# Fitting a helical minibinder to a tetratricopeptide repeat protein

Greasy side chains offer surface to bury but little directional guidance, while polar groups need well-placed partners to repay the loss of water. This site, on a tetratricopeptide repeat protein from Chloroflexota, posed both problems: its helices presented methionine, leucine and isoleucine among glutamine, serine and arginine.

Target: MASVNWSGMVSAQEFEKLNLAAQAAFEHKDYPDAIRLYQQVLGTINPVEMPAAHAETRNNLSVALLKSGNAQAALEQASGTEQIFSGIRDPQRQAIALGNIAAALVELQRYDEGLEKYQLSADLFKQTGNSEMRSYVLREISVLQMKRGKQVDSLFAMDAALATKGKLNWRESIIKSLVRIIRRMMGSN

Starting binder: RRNREELRRMLKHMTIAELKQFAVDIAWEVAQRLMNGDSPGVIDIIFELLEELAEVLEEIARRS

All structures and binding outcomes were computed, not measured.

Residues numbered up to 64 belong to the binder, and higher numbers to the target. The binder's second helix lay along the site, supported by a loop and the third helix. Each design was built from and compared with the best so far, called the reference.

## p.Trp28His, p.Arg33Lys, p.Leu53Phe

Trp28 rested against Met146 and Leu155, Arg33 had no steady partner, and Leu53 grazed Leu178. Predicted binding was essentially unchanged, so the starting binder remained the reference. His28 added a hydrogen bond to Ser154, Lys33 brushed Arg171, and Phe53 covered Leu178, Ile181 and Ile182. The contacts did not explain the lack of gain.

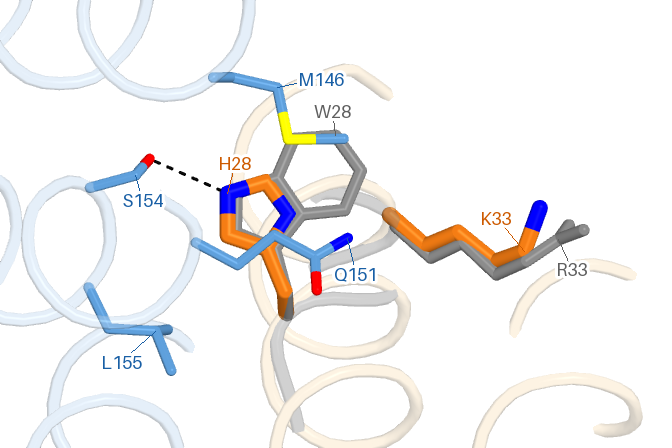
p.Trp28His and p.Arg33Lys with target Met146, Gln151, Ser154 and Leu155; close-ups show old side chains gray, new ones orange and target residues blue. Only one of the repeated predictions is pictured each time, with dashes for its possible hydrogen bonds; only those that persist from model to model count as bonds in the text.

## p.Gln32Leu, p.Asp38Leu

Gln32 lightly touched Met158, and Asp38, in the loop, formed a salt bridge with Arg171. The pair was computed to be unfavorable. Leu32 found no steady partner, while Leu38 met Trp170. Both the salt bridge and Gly37's backbone hydrogen bond to Arg171 vanished, suggesting that nonpolar contact poorly replaced the loop's polar attachment.

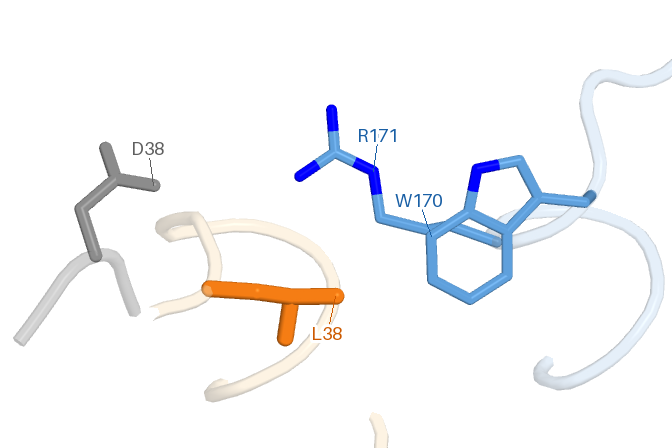
p.Asp38Leu near Trp170 and Arg171, with the old binder overlaid on the new pose.

## p.Ala23Ser, p.Val24Asn, p.Asp25Tyr

In the second helix, Ala23 touched Met185, Val24 nestled among Gln151, Val152 and Ile182, and Asp25 hydrogen-bonded to Gln151. These changes were predicted to diminish binding sharply. The binder could not be placed reliably, perhaps because polar groups now faced a greasy surface.

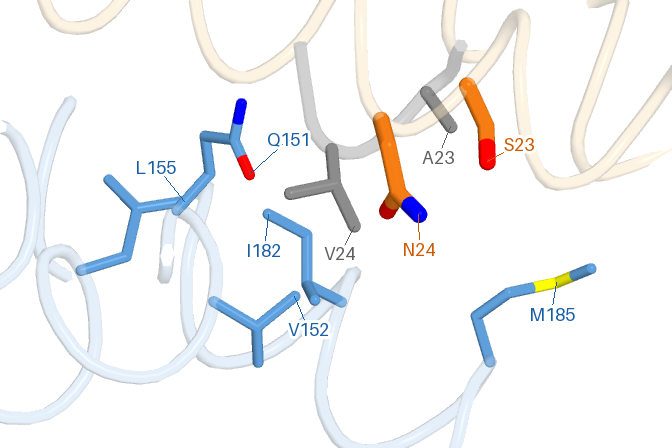
p.Val24Asn and p.Ala23Ser near Val152, Ile182 and Met185.

## p.Val30Thr, p.Leu53Phe

Val30 lay against Leu178, which Leu53, on the third helix, only skimmed. The combination was computed to be favorable and became the reference. Thr30 kept its neighbor, while Phe53 spread across Leu178, Ile181 and Ile182. That coverage plausibly outweighed losing the Asp38 salt bridge and most of Ile60's contact with Met185. However, Phe53 had brought no gain in different company, so it could not take sole credit.

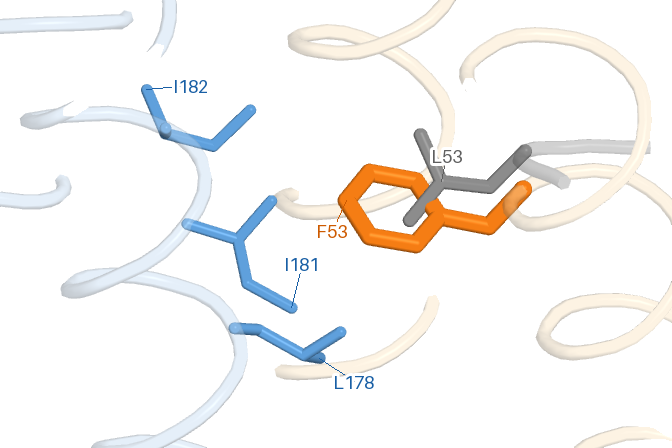
p.Leu53Phe beside Leu178, Ile181 and Ile182.

## p.Asp25Thr, p.Leu34Gln, p.Phe53Asp

Asp25 bonded to Gln151, and Phe53 covered the Leu178 patch. Leu34 contacted Trp170, Arg171, Ile174 and Ile175, with a backbone hydrogen bond to Arg171. The result was computed to be strongly unfavorable, and no dependable complex emerged. Burying a charged aspartate against hydrocarbon was probably costly, and Gln34 may have compounded the problem.

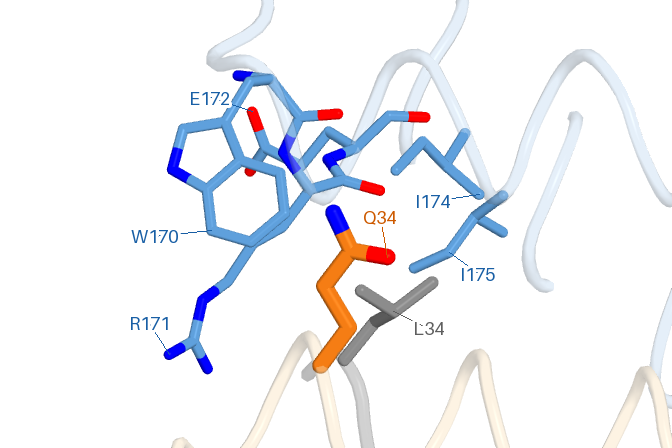
p.Leu34Gln overlaid on the reference pose near Trp170, Arg171, Ile174 and Ile175.

## p.Gln21Met, p.Ala27Gly, p.Phe53Val

Gln21 hydrogen-bonded to Gln151, while Ala27 and Phe53 both touched Ile182. Together, the changes were predicted to diminish binding greatly, leaving the binder's position uncertain. Each removed something potentially useful: an amide, a helix-stabilizing methyl group or a broad ring.

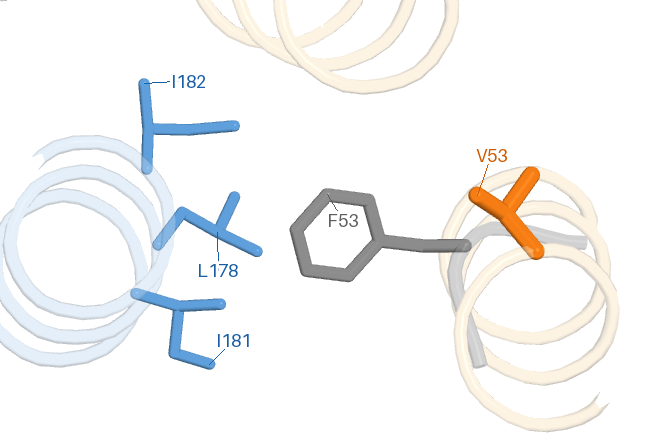
p.Phe53Val overlaid on the reference pose near Leu178, Ile181 and Ile182.

## p.Lys20Met, p.Trp28Tyr, p.Met35His

Lys20 leaned on Met185 and Met35 on Ile175; in this reference, Trp28 spanned Met146, Ser154, Leu155 and Met158. Binding was predicted to diminish. Met20 additionally reached Met186, and the Asp38 salt bridge returned. But Tyr28 kept only Met146 and Leu155, His35 scarcely reached Ile175, and Ile43 left Trp170. Thinner nonpolar coverage was a likely cause.

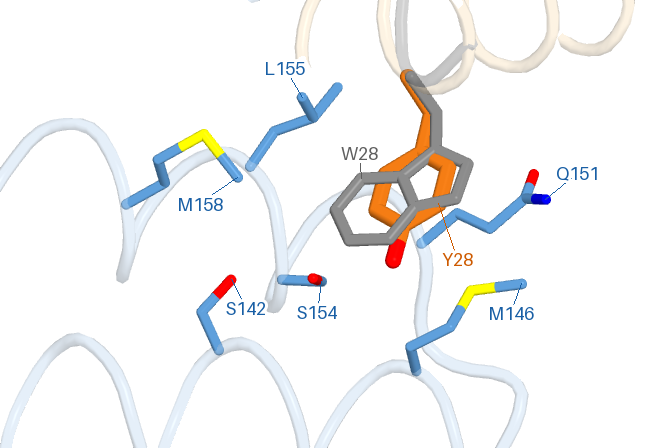
p.Trp28Tyr among Met146, Ser154, Leu155 and Met158.

## p.Asp25Asn, p.Ala27Gln, p.Ala31Pro

Asp25 bonded to Gln151, Ala27 faced Ile182, and Ala31 sat against Met158 and Ile175. This design was computed to be highly unfavorable, with no trustworthy binding arrangement. Proline lacks the backbone NH needed within a helix, and glutamine may have been too long and polar for position 27.

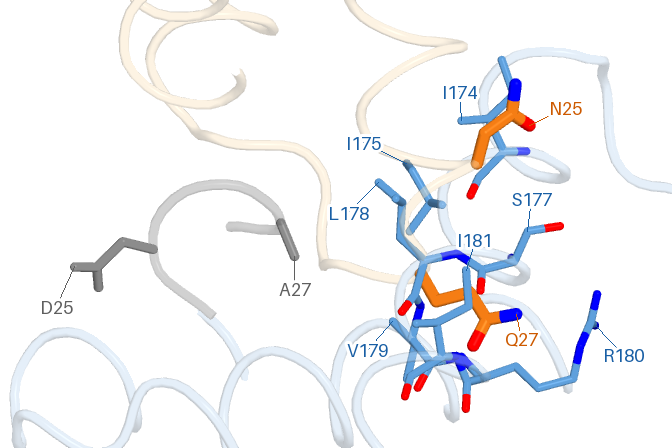
p.Ala27Gln and p.Asp25Asn overlaid on the reference pose near Ile175, Leu178 and Ile181.

## p.Ala27Val, p.Leu34Phe, p.Phe53Leu

Ala27 touched Ile182, Leu34 sat beside Arg171 and its neighbors, and Phe53 covered the Leu178 patch. These changes were predicted to diminish binding. Val27 additionally reached Leu155 and Leu178, but Leu53 made only glancing contact. Phe34 kept its neighbors, yet the backbone bonds from positions 34 and 37 to Arg171 disappeared. A displaced loop and the missing ring at 53 could both have contributed.

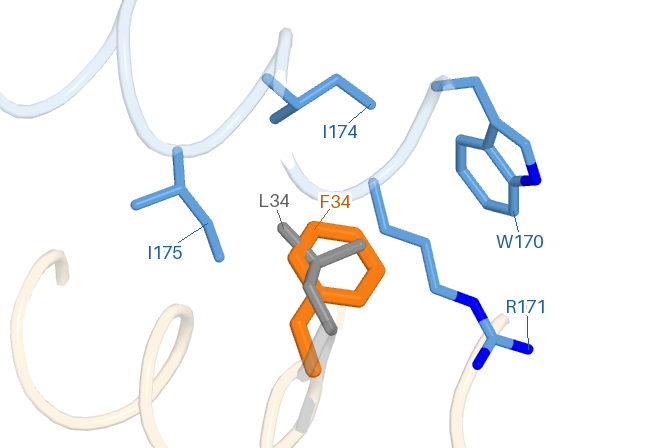
p.Leu34Phe among Trp170, Arg171, Ile174 and Ile175.

## p.Leu11Ala, p.Val24Ile, p.Leu34Ala

Leu11, in the first helix, had no steady target partner. Val24 touched Gln151, Val152 and Ile182, and Leu34 lay between Trp170, Arg171, Ile174 and Ile175. The computed effect was neutral, and the reference stood. Ile24 extended to Met185 and Leu50 met Ile174, possibly compensating for Ala34, which retained only Arg171 and Ile175 and lost its backbone bond.

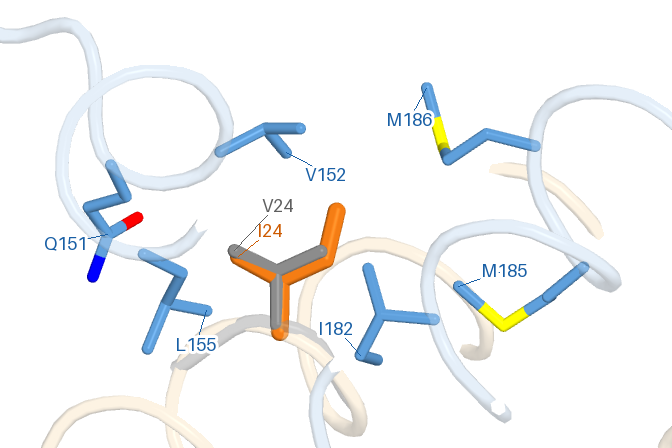
p.Val24Ile near Val152, Ile182 and Met185.

## p.Ala27Gly, p.Ala31Pro, p.Ile60Leu

Ala27 and Ala31 faced Ile182 and Met158/Ile175, respectively, while Ile60 grazed Met185. Binding was predicted to diminish steeply, and the complex could not be modelled convincingly. Flexible glycine and kink-forming proline, one turn apart, probably undermined the main binding helix.

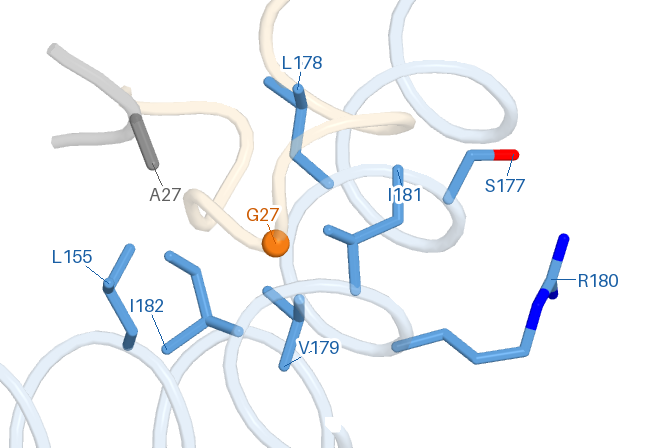
p.Ala27Gly overlaid on the reference pose near Leu155, Leu178 and Ile182.

## p.Ala23Phe, p.Asp25His

Ala23 touched Met185, and Asp25 bonded to Gln151. Their replacement was computed to be markedly unfavorable. Phe23 reached Ile181, Ile182 and Met185, and Lys20 bonded to Met185's backbone, but neither His25 nor Gln21 hydrogen-bonded to Gln151. Ala27 moved from Ile182 to Leu178, suggesting that the added bulk had shifted the helix.

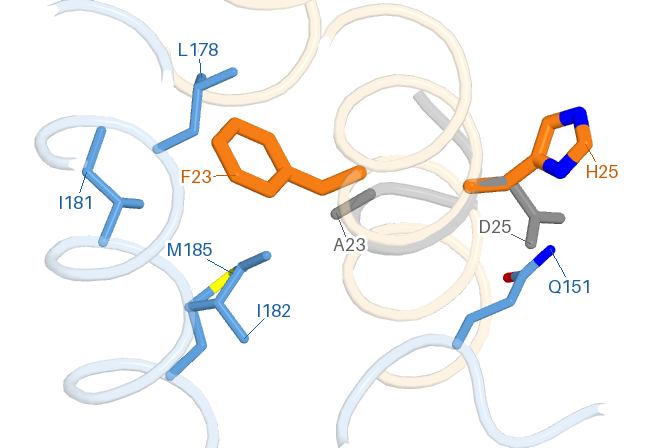
p.Ala23Phe and p.Asp25His with Gln151, Ile181, Ile182 and Met185.

## p.Val24Phe, p.Thr30Tyr, p.Met35Tyr

Val24 sat between Gln151, Val152 and Ile182, Thr30 against Leu178, and Met35 against Ile175. The aromatic replacements were predicted to diminish binding severely. No credible placement was found; the rings may have crowded the face that had to lie against the target.

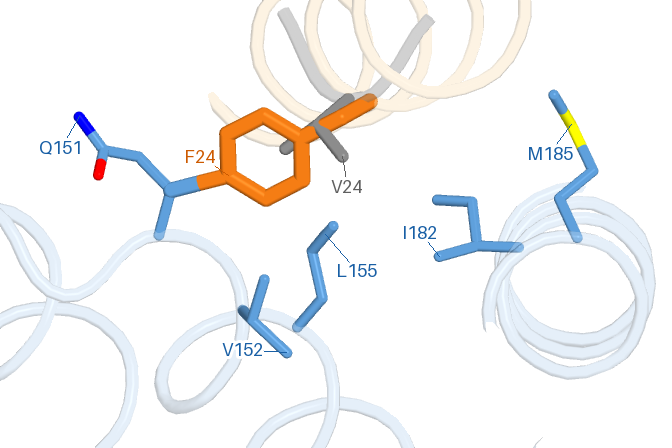
p.Val24Phe near Gln151, Val152 and Ile182.

## p.Gln21His, p.Ala23Met, p.Phe53Met

Gln21 bonded to Gln151, Ala23 touched Met185, and Phe53 covered Leu178, Ile181 and Ile182. This set was computed to be unfavorable. Met23 gained Ile182, but His21 lost the hydrogen bond, Met53 kept only Leu178, and Trp28 left Ser154 and Met158. Weaker polar attachment and narrower coverage probably outweighed the gain.

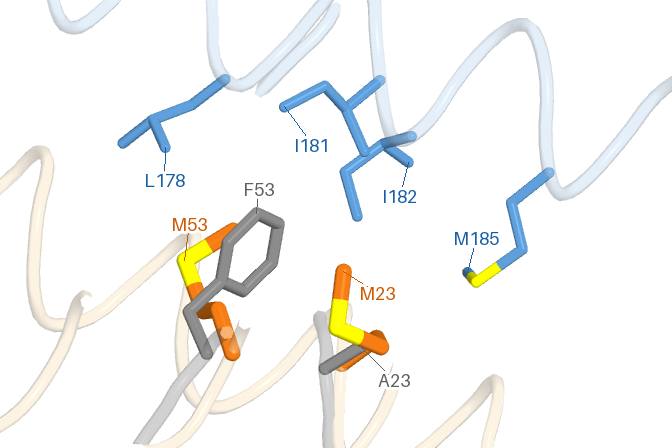
p.Ala23Met and p.Phe53Met with Leu178, Ile181, Ile182 and Met185.

## p.Gln21Trp, p.Val24Thr, p.Ala31Asn

Gln21 bonded to Gln151, Val24's partners included Ile182, and Ala31 touched Met158 and Ile175. The changes were predicted to diminish binding drastically. Trp21 traded the hydrogen bond for contact with Val152, Thr24 lost Ile182, and Asn31 lost Met158. Gly37's bond also disappeared, although the Asp38 salt bridge returned. Polar groups at 24 and 31 likely suited their greasy surroundings poorly.

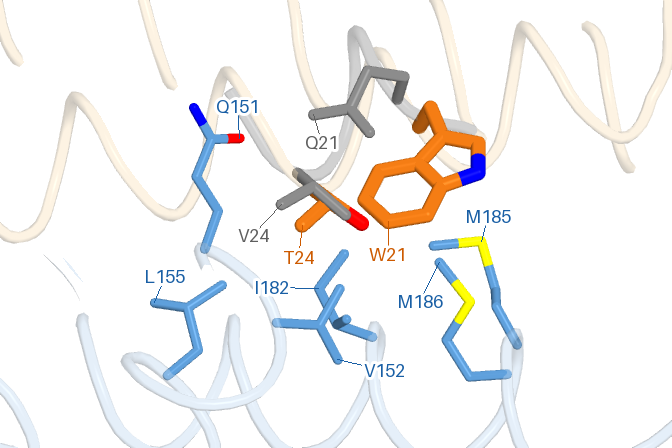
p.Val24Thr and p.Gln21Trp near Gln151, Val152 and Ile182.

## p.Ala17Pro, p.Trp28His, p.Leu34Ala

Ala17, early in the second helix, had no steady partner. Trp28 spanned Met146, Ser154, Leu155 and Met158, and Leu34 adjoined Arg171. The combination was computed to be very unfavorable. His28 made no bond to Ser154, Ala34 covered less surface, and Val24 and Asp25 lost Gln151. Both p.Trp28His and p.Leu34Ala had appeared in neutral designs, so Pro17 or the combined trimming may have unsettled the helix.

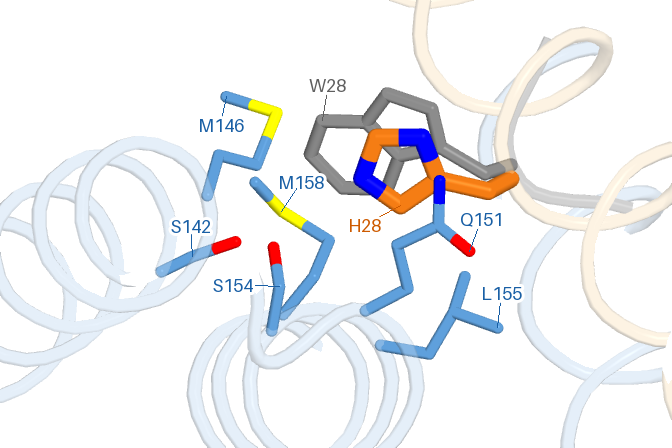
p.Trp28His near Met146, Gln151, Ser154 and Leu155.

## p.Asp25Ser, p.Trp28His, p.Asn36Phe

Asp25 bonded to Gln151, Trp28 lay across Met146, Ser154, Leu155 and Met158, and Asn36 had no steady partner. This design was predicted to boost binding and became the reference. Ser25 preserved the Gln151 bond, His28 bonded to Ser154, and Phe36 reached Arg139 and Val143. Met35 gained Met158 and Leu162, while Val24 left Gln151. Extending the interface while satisfying its polar groups probably helped, though no change was tested alone.

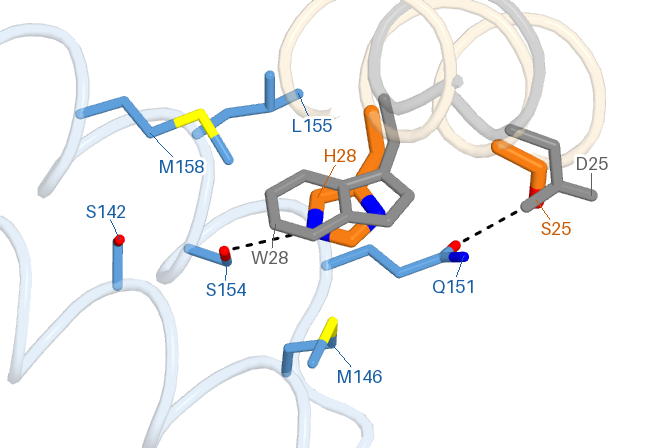
p.Trp28His and p.Asp25Ser with Met146, Gln151, Ser154 and Leu155.

## p.Val24Ile, p.Gln32Met, p.Arg33Lys

Val24 now touched Val152 and Ile182, Gln32 lay against Met146 and Met158, and Arg33 brushed Arg171. The changes were computed to be favorable and were kept. Ile24 added Met185, Met32 offered a nonpolar chain to the same methionines, and Lys33 remained peripheral. Since Ile24 and Lys33 had each appeared in neutral designs, the gain may have depended on Met32 or on the altered surroundings.

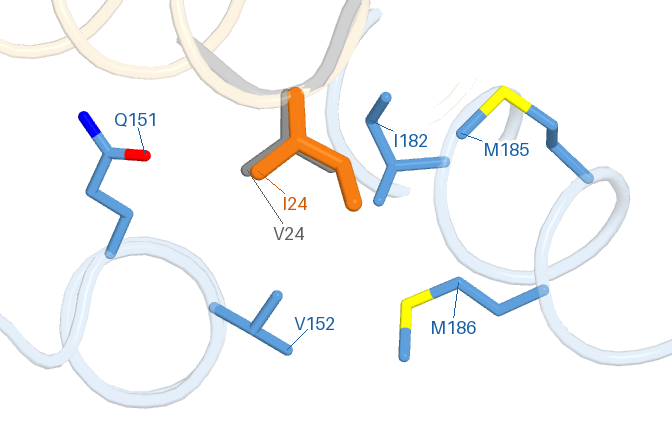
p.Val24Ile near Val152, Ile182 and Met185.

## The resulting binder

The best design carried p.Val24Ile, p.Asp25Ser, p.Trp28His, p.Val30Thr, p.Gln32Met, p.Arg33Lys, p.Asn36Phe and p.Leu53Phe. Together they were predicted to boost binding greatly over the start, with a confidently modelled interface.

Final binder: RRNREELRRMLKHMTIAELKQFAISIAHETAMKLMFGDSPGVIDIIFELLEEFAEVLEEIARRS

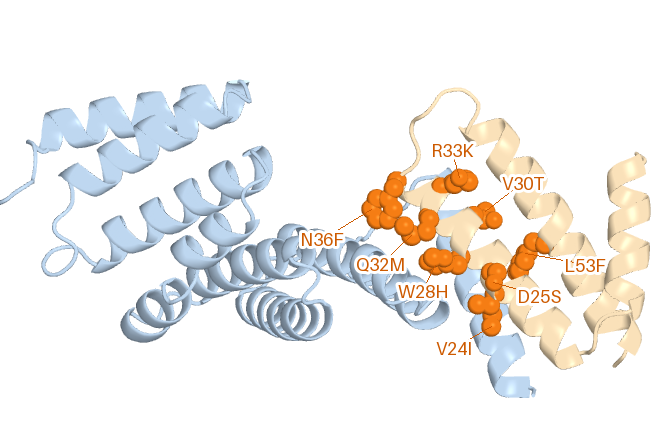
The whole final complex, with the target pale blue, the binder pale orange and side chains differing from the start as orange spheres.

## What this target wants

The predictions favored an intact second helix with small alanines at 23, 27 and 31, and a branched hydrocarbon at 24 facing Val152 and Ile182. Around this core they favored nonpolar coverage: Met32 and Met35 at Met158, Leu34 at Ile174 and Ile175, Phe36 at Arg139 and Val143, and Phe53 across Leu178, Ile181 and Ile182. Compact Thr30 was accommodated beside Leu178.

The favored polar links joined Gln21 and Ser25 to Gln151, His28 to Ser154, and Gly37's backbone to Arg171. The Asp38 salt bridge appeared dispensable.

Because changes came in groups, individual preferences remained inferences. With that caution, the predictions argued against proline or glycine within the binding helix, aromatic bulk at 23, 24 or 30, polar groups at 24, 27 or 31, and smaller or charged replacements for Phe53.